Designing a nanobody against a putative acetyltransferase

The target is a putative acetyltransferase from Bacillales.

Target sequence: MKLEIFQPTIEQKHVFQNLMELYQYDFSEFESEDVDENGLFGYKYLDYYWTIPTHFPFLIKVDGNLAGFALVREIASEDSSCSSYLKICEFFIMKKYRKEGIGKQAAFHIFDLFQGVWEVAELETNLPAQKFWRKTISEYTNNEFVEIQRDHWPGPIQRFVTTESLPIQSLALLP

Starting nanobody sequence: DVQLVESGGGLVQPGGSLRLSCAASESIFSGKRMAWYRQGPGEQRELVAVILSSGLTNYADSVKGRFTISRDNAKNMVYLLMSNLRPEDTAVYYCNRLDGDPWGQGTQVTVSS

The two are predicted to dock like this:
């Protein structure tokens, strides 16, 4: 199995839009959203991931096939102990690939791309996502994470730190 | 203490190219997401490009396809290659870590016919 994670090109924006529709449909059991007059859910903030440098879109492929996406943001922190944190805003794996640890491996790859403080938040009602993220983050950090609460977010938040962002090929060159 | 030194600015004609350089102290640079910002006359400083320590990059829409950010981790250097320059690119350019403070002097880029 070959897992690939990469930033979409301008020409791939429409691919991202189509996958976003599948994600929004899949996510609709946790939110009460209606399609527009063209039958599309859309995503209000999608264009920001093509125009704002702190908004990072990723496409995910498995064995050369489109398998999902992730949206990552750097968010300014009001906490005096750090100036910003990283957030996974959206994470989607096609139903076909929701097995054999593919989602976990994709998440690990994304965490490896950034050095800093992460916060991953789940909807209070989305128990499968809560289980997935707790397990994935526990494995990634060897249990070095905390759960926090924020006044404006009713669900759990996992907070942890990544301290290295070296490519795998750079690690292979070490004695 | 903390040092940021931008260089490579100048006067160019529309369609021209420039390469900006930024020397950063290790405390600012090492392991950090680095960025170029710019500030035009009477404007707020805007984020132009970001580069992660892994080498991944991202750009503001106004410069995408024309500017290239790069870094040399061994030398604590960040670069901005600007091509197909336009009058609206005229600004003082600053480098820093993302959300960093304090700032360097910047380097002036003027695009004028």
């Amino acid at each position: 199995m070959k897992l690939e994670i990469f930033q979409p090109t301008i020409e791939q924006k429409h691919v991202f839009q189509n996958l976003m529709e599948l994600y929004q449909y899949d996510f609709s059991e946790f939110e009460s959203e209606d399609v527009d007059e063209n039958g599309l859910f859309g995503y209000k903030y999608l264009d920001y991931y093509w125009t704002i440098p702190t908004h990072f879109p990723f496409l995910i492929k498995v064995d050369g096939n489109l398998a999902g996406f992730a949206l990552v943001r750097e968010i300014a922190s009001e906490d005096s102990s750090c100036s910003s944190y990283l957030k996974i805003c959206e994470f989607f794996i096609m139903k076909k690939y929701r097995k054999e640890g593919i989602g976990k491996q994709a998440a690990f790859h994304i965490f490896d791309l950034f050095q800093g403080v992460w916060e991953v938040a789940e909807l209070e009602t989305n128990l499968p996502a809560q289980k997935f993220w707790r397990k994935t983050i526990s494995e990634y950090t060897n249990n070095e994470f905390v759960e926090i609460q924020r006044d404006h977010w009713p669900g759990p938040i996992q907070r942890f730190v990544t301290t290295e962002s070296l490519p795998i090929q750079s690690l292979a060159l070490l004695p | 203490d903390v040092q940021l030194v931008e260089s490579g600015g100048g006067l160019v004609q529309p369609g021209g190219s420039l390469r900006l350089s930024c020397a950063a102290s290790e405390s600012i640079f090492s392991g950090k997401r680095m960025a170029w910002y710019r500030q035009g006359p009477g404007e707020q400083r805007e984020l132009v490009a970001v580069i992660l320590s892994s080498g991944l990059t991202n750009y503001a829409d106004s410069v995408k396809g024309r500017f290239t950010i790069s870094r040399d981790n061994a030398k604590n250097m960040v670069y901005l290659l600007m091509s197909n320059l336009r009058p609206e690119d005229t600004a003082v350019y600053y480098c820093n870590r993302l959300d960093g403070d304090p700032w360097g002097q910047g380097t002036q880029v003027t695009v004028s016919s």

All structures and binding outcomes here are computational predictions, not experimental measurements.

The first design changes S to T at position 54 of the binder, in CDR2, with each chain numbered sequentially. It is predicted to perform on par with the starting nanobody, which remains the reference, meaning the best design so far. The serine only grazes target L113, S165 and P167. Threonine, with its extra methyl group, rests against L113 and hydrogen bonds to its backbone, but this closer fit brings no evident gain here.

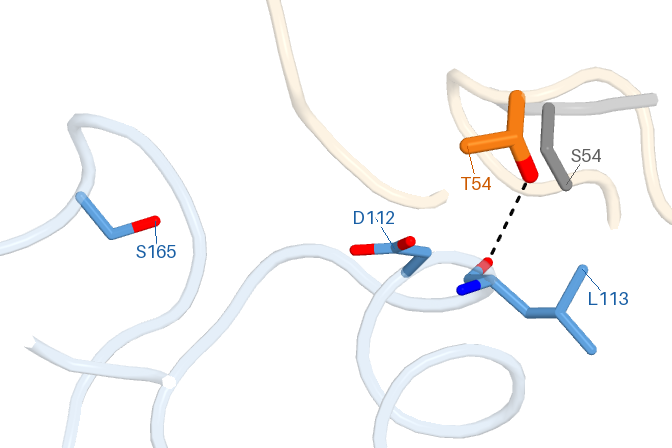
S to T at position 54, with the old side chain in gray, the new one in orange and target D112, L113 and S165 in blue. Here and below, any dashes link polar atoms that lie close in one sampled model; the discussion ignores those that don't recur across predictions.

The next design changes D to K at position 99, in CDR3, and the predicted effect is weaker binding. The aspartate lies near the like charge of target E74, so a positive residue might seem a natural partner. Yet the variant cannot be placed reliably on the target, leaving the loss unexplained.

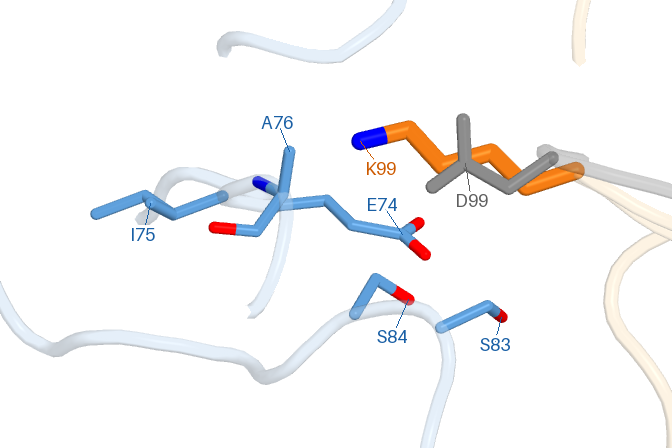
D to K at position 99, near target E74, A76 and S83.

Introduced together into the reference, S to T at position 54, L to V at position 98 and D to K at position 99 impair computed binding. Binder L98, in CDR3, normally lies against target T54 and E74, and the new contacts are uncertain. The lysine is a plausible cause, since it is unfavorable alone.

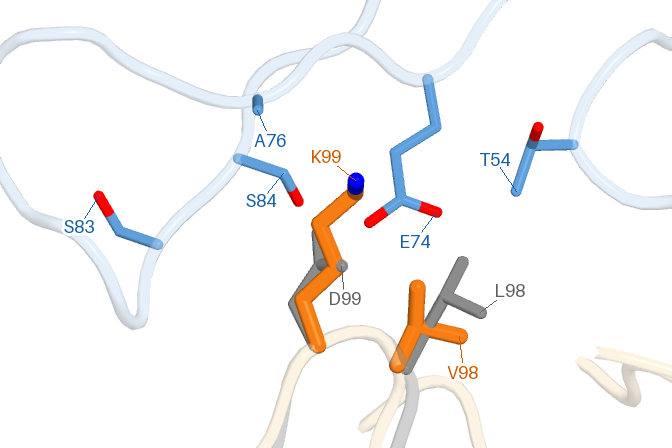
D to K at position 99 and L to V at position 98, with target T54, E74 and A76.

With R to M at position 33, S to N at position 53 and L to D at position 98, predicted binding deteriorates. In the reference, R33 of CDR1 forms a salt bridge with target E74, touches L86 and hydrogen bonds to the Q115 backbone, while binder S53 hydrogen bonds to target S165. The variant has no dependable bound structure. Removing a positive charge and adding a negative one near E74 may cause repulsion, but the edits cannot be judged separately.

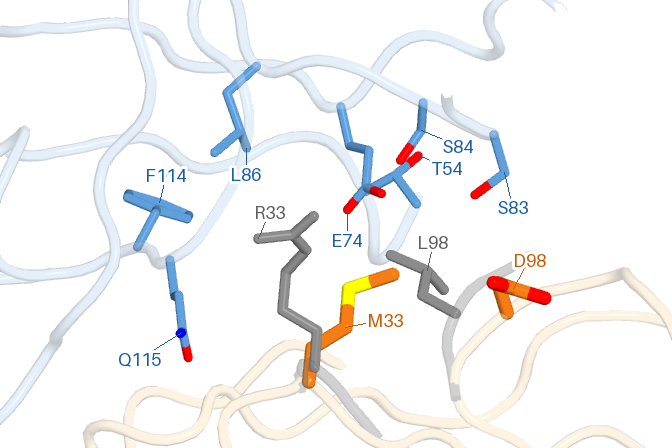
R to M at position 33 and L to D at position 98, overlaid on the reference pose beside target T54, E74, L86 and Q115.

A design combining R to M at position 33, S to T at position 54 and D to S at position 99 is expected to bind about as well as the reference. Methionine gives up the salt bridge and lies against target F56 and E74, and binder V50 now meets F56 too. The threonine again engages target L113, while the serine skims target A76 and S83. New packing may offset the lost polar bonds. The reference is unchanged.

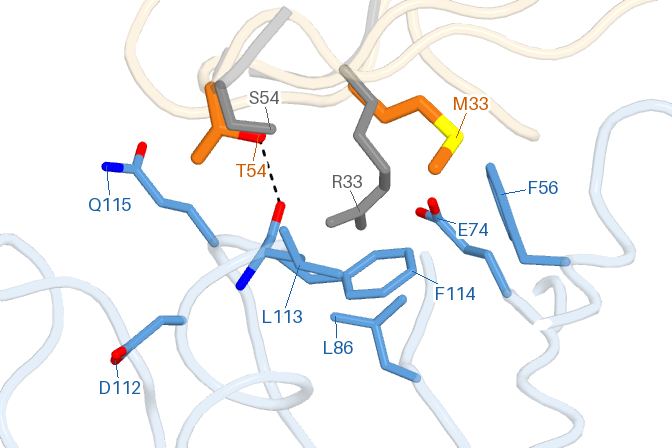
R to M at position 33 and S to T at position 54, with target F56, E74 and L113.

The predicted effect of R to H at position 33, S to T at position 54 and L to I at position 56 is to weaken binding. Histidine is shorter than arginine and mostly uncharged, so it probably cannot keep the salt bridge. Isoleucine changes the shape of a side chain that fits against target Q7, F58 and L113. Either could matter, but the modelled complex is too uncertain to tell.

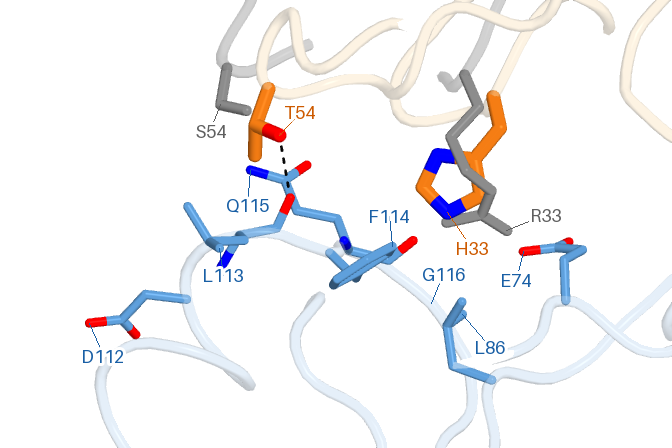
R to H at position 33 and S to T at position 54, with target E74, L86, L113 and Q115.

Swapped into the reference, R to M at position 33, S to G at position 53 and L to V at position 98 boost predicted binding. Binder M33 trades the arginine's contacts for packing against target F56, E74 and F114, and binder V50 also reaches F56. Glycine loses the hydrogen bond to target S165, and valine keeps target E74 but lets go of T54. Flexible, nonpolar methionine plausibly suits the two aromatic rings, although the credit belongs to the set. This design becomes the reference, and all three edits carry forward.

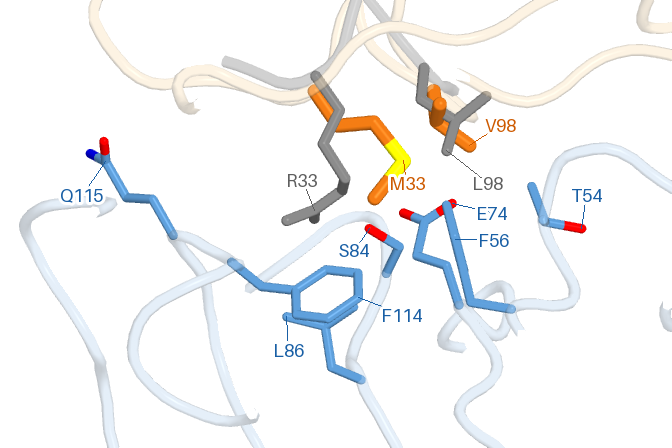
R to M at position 33 and L to V at position 98, with target T54, F56, E74 and F114.

With L to I at position 52, in CDR2, computed binding falls below that of the new reference. Leucine sits against target F56 and F114, and isoleucine keeps both while adding L113. The contacts alone do not explain the loss, though a side chain that branches next to the backbone may fit awkwardly here.

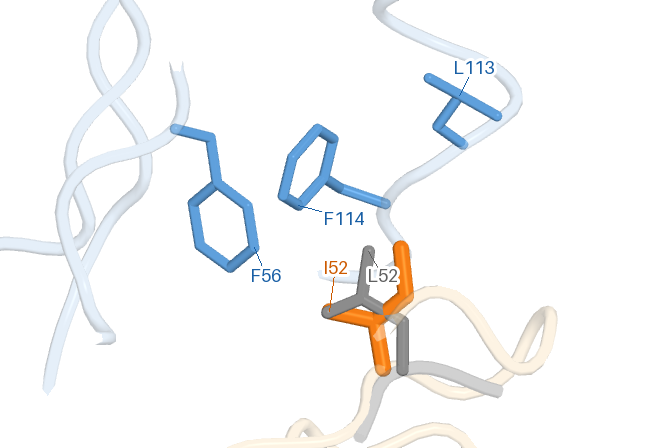
L to I at position 52, beside target F56, L113 and F114.

A design with L to F at position 52, S to Y at position 54 and L to F at position 56 is predicted to perform far worse than the reference. Before the edits, the two leucines cover target Q7, F56, F58 and F114, and the serine hydrogen bonds to the target L113 backbone. No trustworthy arrangement emerges afterward. Three added rings may overcrowd CDR2, even against a largely hydrophobic surface.

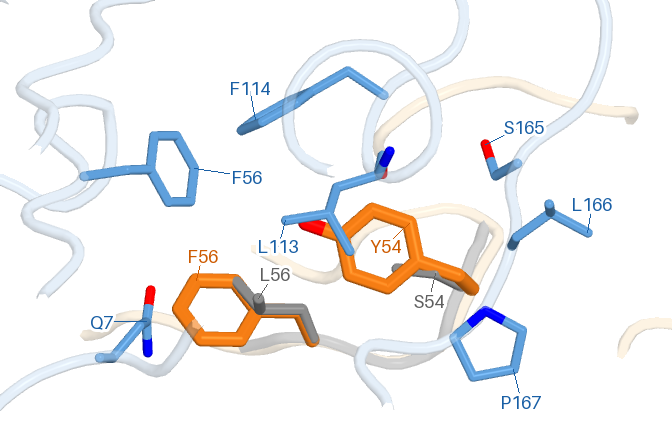
L to F at position 56 and S to Y at position 54, overlaid on the reference pose with target Q7, F56, L113 and F114.

What L to Q at position 56, V to A at position 98 and D to Y at position 99 do to predicted binding is weaken it greatly. Glutamine puts a polar amide where leucine meets target F56 and F58, alanine offers less surface to target E74, and tyrosine adds bulk where aspartate touches target A76. Each is a possible cost, but the variant's placement is unresolved.

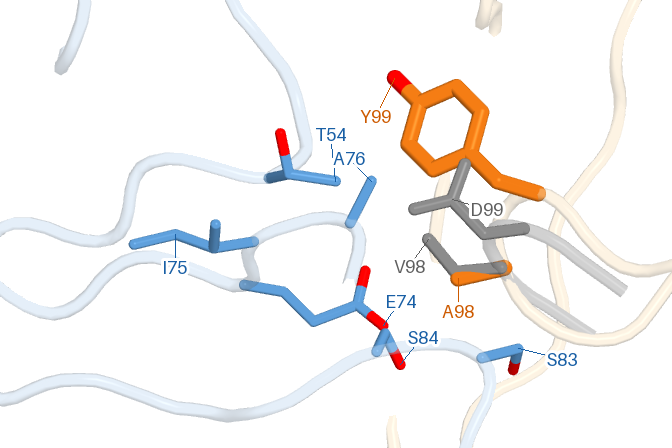
D to Y at position 99 and V to A at position 98, overlaid on the reference pose near target T54, E74 and A76.

Placed in the reference, N to Y at position 58 severely impairs modelled binding. This CDR2 asparagine hydrogen bonds to the backbone of target P53 and H55 while nestling against P53 and F56. The tyrosine's contacts cannot be assigned, but its large ring is unlikely to reproduce the bonds of a compact amide.

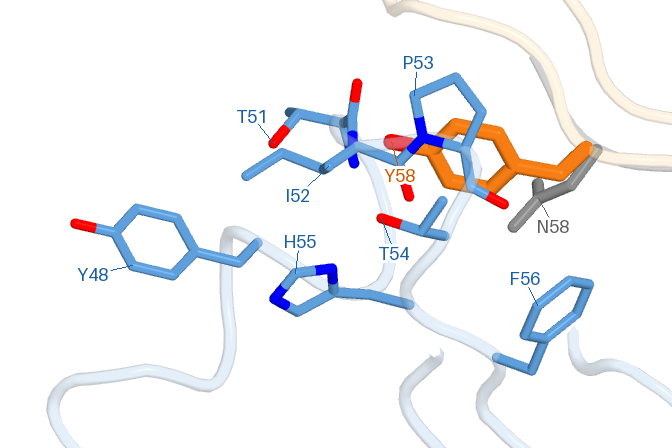
N to Y at position 58, overlaid on the reference pose with target P53, H55 and F56.

With L to A at position 52, predicted binding improves over the reference. Alanine loses the leucine's contact with target F56 but keeps F114, and binder L56 now reaches F114 as well. A small residue may let the loop settle against the target, a reading consistent with the poorer designs carrying isoleucine or phenylalanine here. The alanine is kept in the new reference.

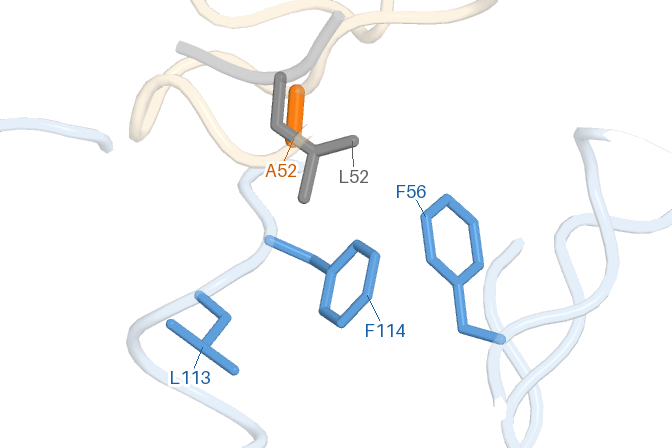
L to A at position 52, beside target F56, L113 and F114.

The design with Y to A at position 59, in CDR2, is expected to perform worse than the reference. Tyrosine only brushes target T51 and P53, and alanine still brushes P53, so direct contacts explain little. The ring may instead support the nanobody's own structure around its N58.

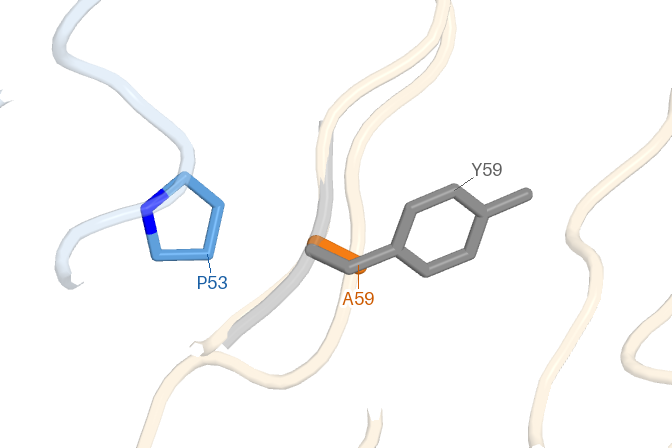
Y to A at position 59, near target P53.

The computed effect of L to R at position 56 is much weaker binding. In the reference, this leucine lies among target Q7, F56, F58, L113 and F114. The arginine variant finds no convincing placement, plausibly because a long, charged side chain is costly to bury in such a nonpolar patch.

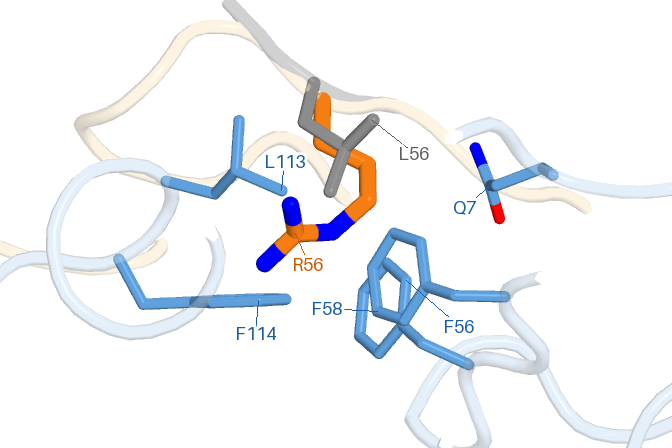
L to R at position 56, overlaid on the reference pose among target Q7, F56, F58, L113 and F114.

Swapped into the reference, N to G at position 58 sharply reduces predicted binding. The bound structure is uncertain, but glycine has no side chain to bond with the backbone of target P53 and H55. Taken with the tyrosine result, this suggests that avoiding bulk is not enough at this position.

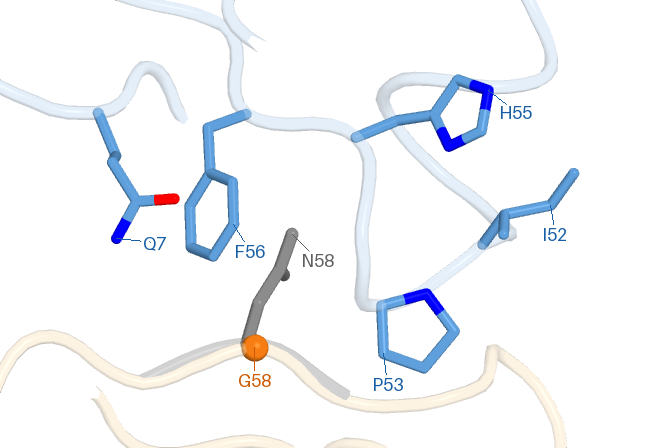
N to G at position 58, overlaid on the reference pose with target P53, H55 and F56.

With S to T at position 54 made in the current reference, predicted binding improves greatly. The serine already touches target L113 and hydrogen bonds to its backbone. Threonine keeps both interactions and extends the packing to target F114 and Q115. Elsewhere, binder D99 gains contact with target A76, and binder L56 loses target Q7. The same edit is neutral in the starting nanobody, so the intervening edits may position the loop to make better use of the methyl group. This design becomes the reference.

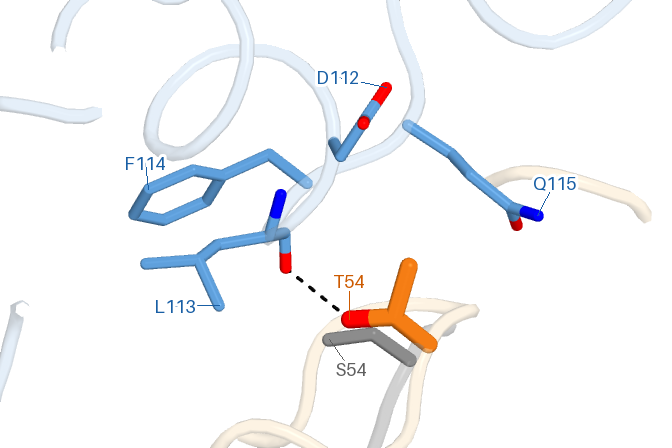
S to T at position 54, with target D112, L113, F114 and Q115.

The design with S to R at position 30, in CDR1, is predicted to perform on par with the reference. Serine has no lasting contact with the target, whereas arginine forms a salt bridge with target E164. Meanwhile, the backbone hydrogen bond between binder D61 and target T51 disappears. The gain and loss may cancel, and the edit is not kept.

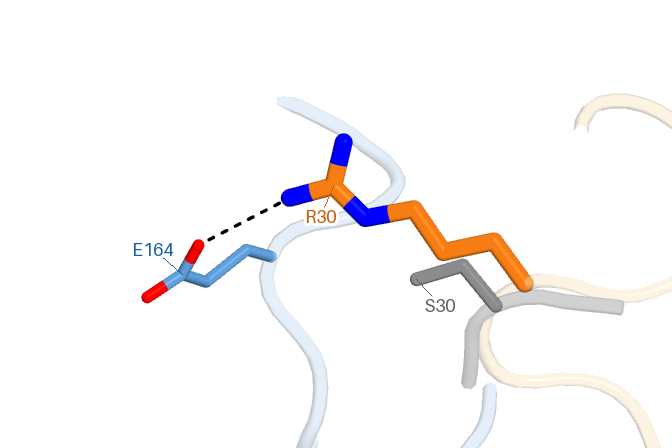
S to R at position 30, with target E164.

What N to E at position 58 does to modelled binding is weaken it severely. No reliable complex is available, but glutamate is longer than asparagine, and its charged carboxylate cannot donate hydrogen bonds. It is probably a poor match for the backbone of target P53 and H55.

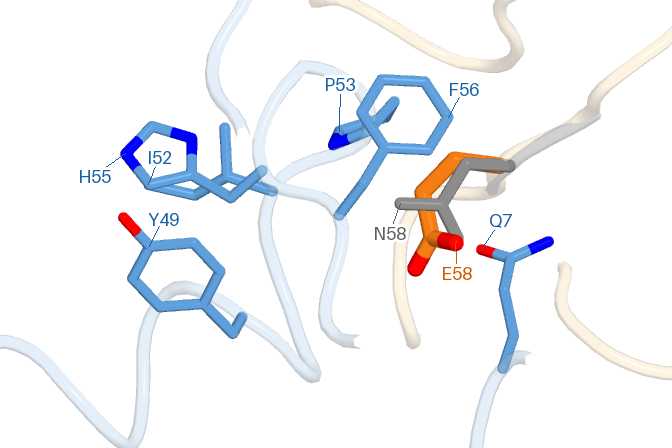
N to E at position 58, overlaid on the reference pose with target P53, H55 and F56.

The best design overall carries R to M at position 33, L to A at position 52, S to G at position 53, S to T at position 54 and L to V at position 98. It is predicted to bind far better than the starting nanobody, and its interface is modelled with confidence.

Final sequence: DVQLVESGGGLVQPGGSLRLSCAASESIFSGKMMAWYRQGPGEQRELVAVIAGTGLTNYADSVKGRFTISRDNAKNMVYLLMSNLRPEDTAVYYCNRVDGDPWGQGTQVTVSS

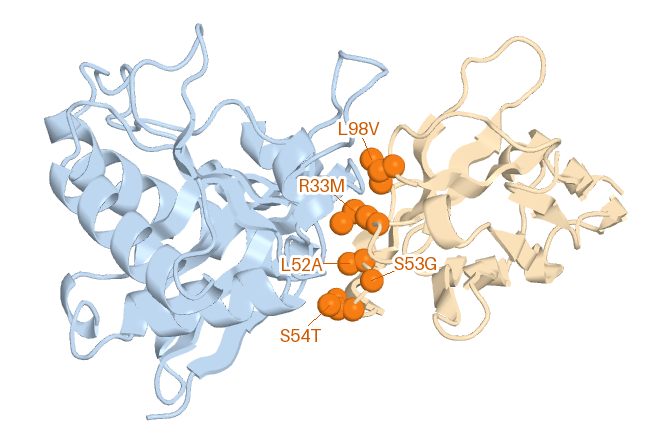
The whole final complex, with the target in pale blue, the binder in pale orange and the side chains that differ from the start as orange spheres.

Against this target, the predictions favor a binder that covers the hydrophobic patch of target F56, F58, L113 and F114 with modestly sized side chains. CDR2 does much of the work, with valine at 50, leucine at 56, a small alanine at 52 and, in that setting, a threonine at 54 that both packs and bonds to the target backbone. Methionine at 33, glycine at 53 and valine at 98 are favored as a group, so a salt bridge to target E74 appears dispensable.

The predictions also favor keeping binder N58 for its bonds to the backbone of target P53 and H55, along with the neighboring binder Y59, while framework L47, A60 and D61 rest on the target stretch from T51 to T54. They disfavor tyrosine, glycine or glutamate at binder position 58, arginine at 56, isoleucine at 52, lysine at 99 and several aromatic rings added to CDR2 at once.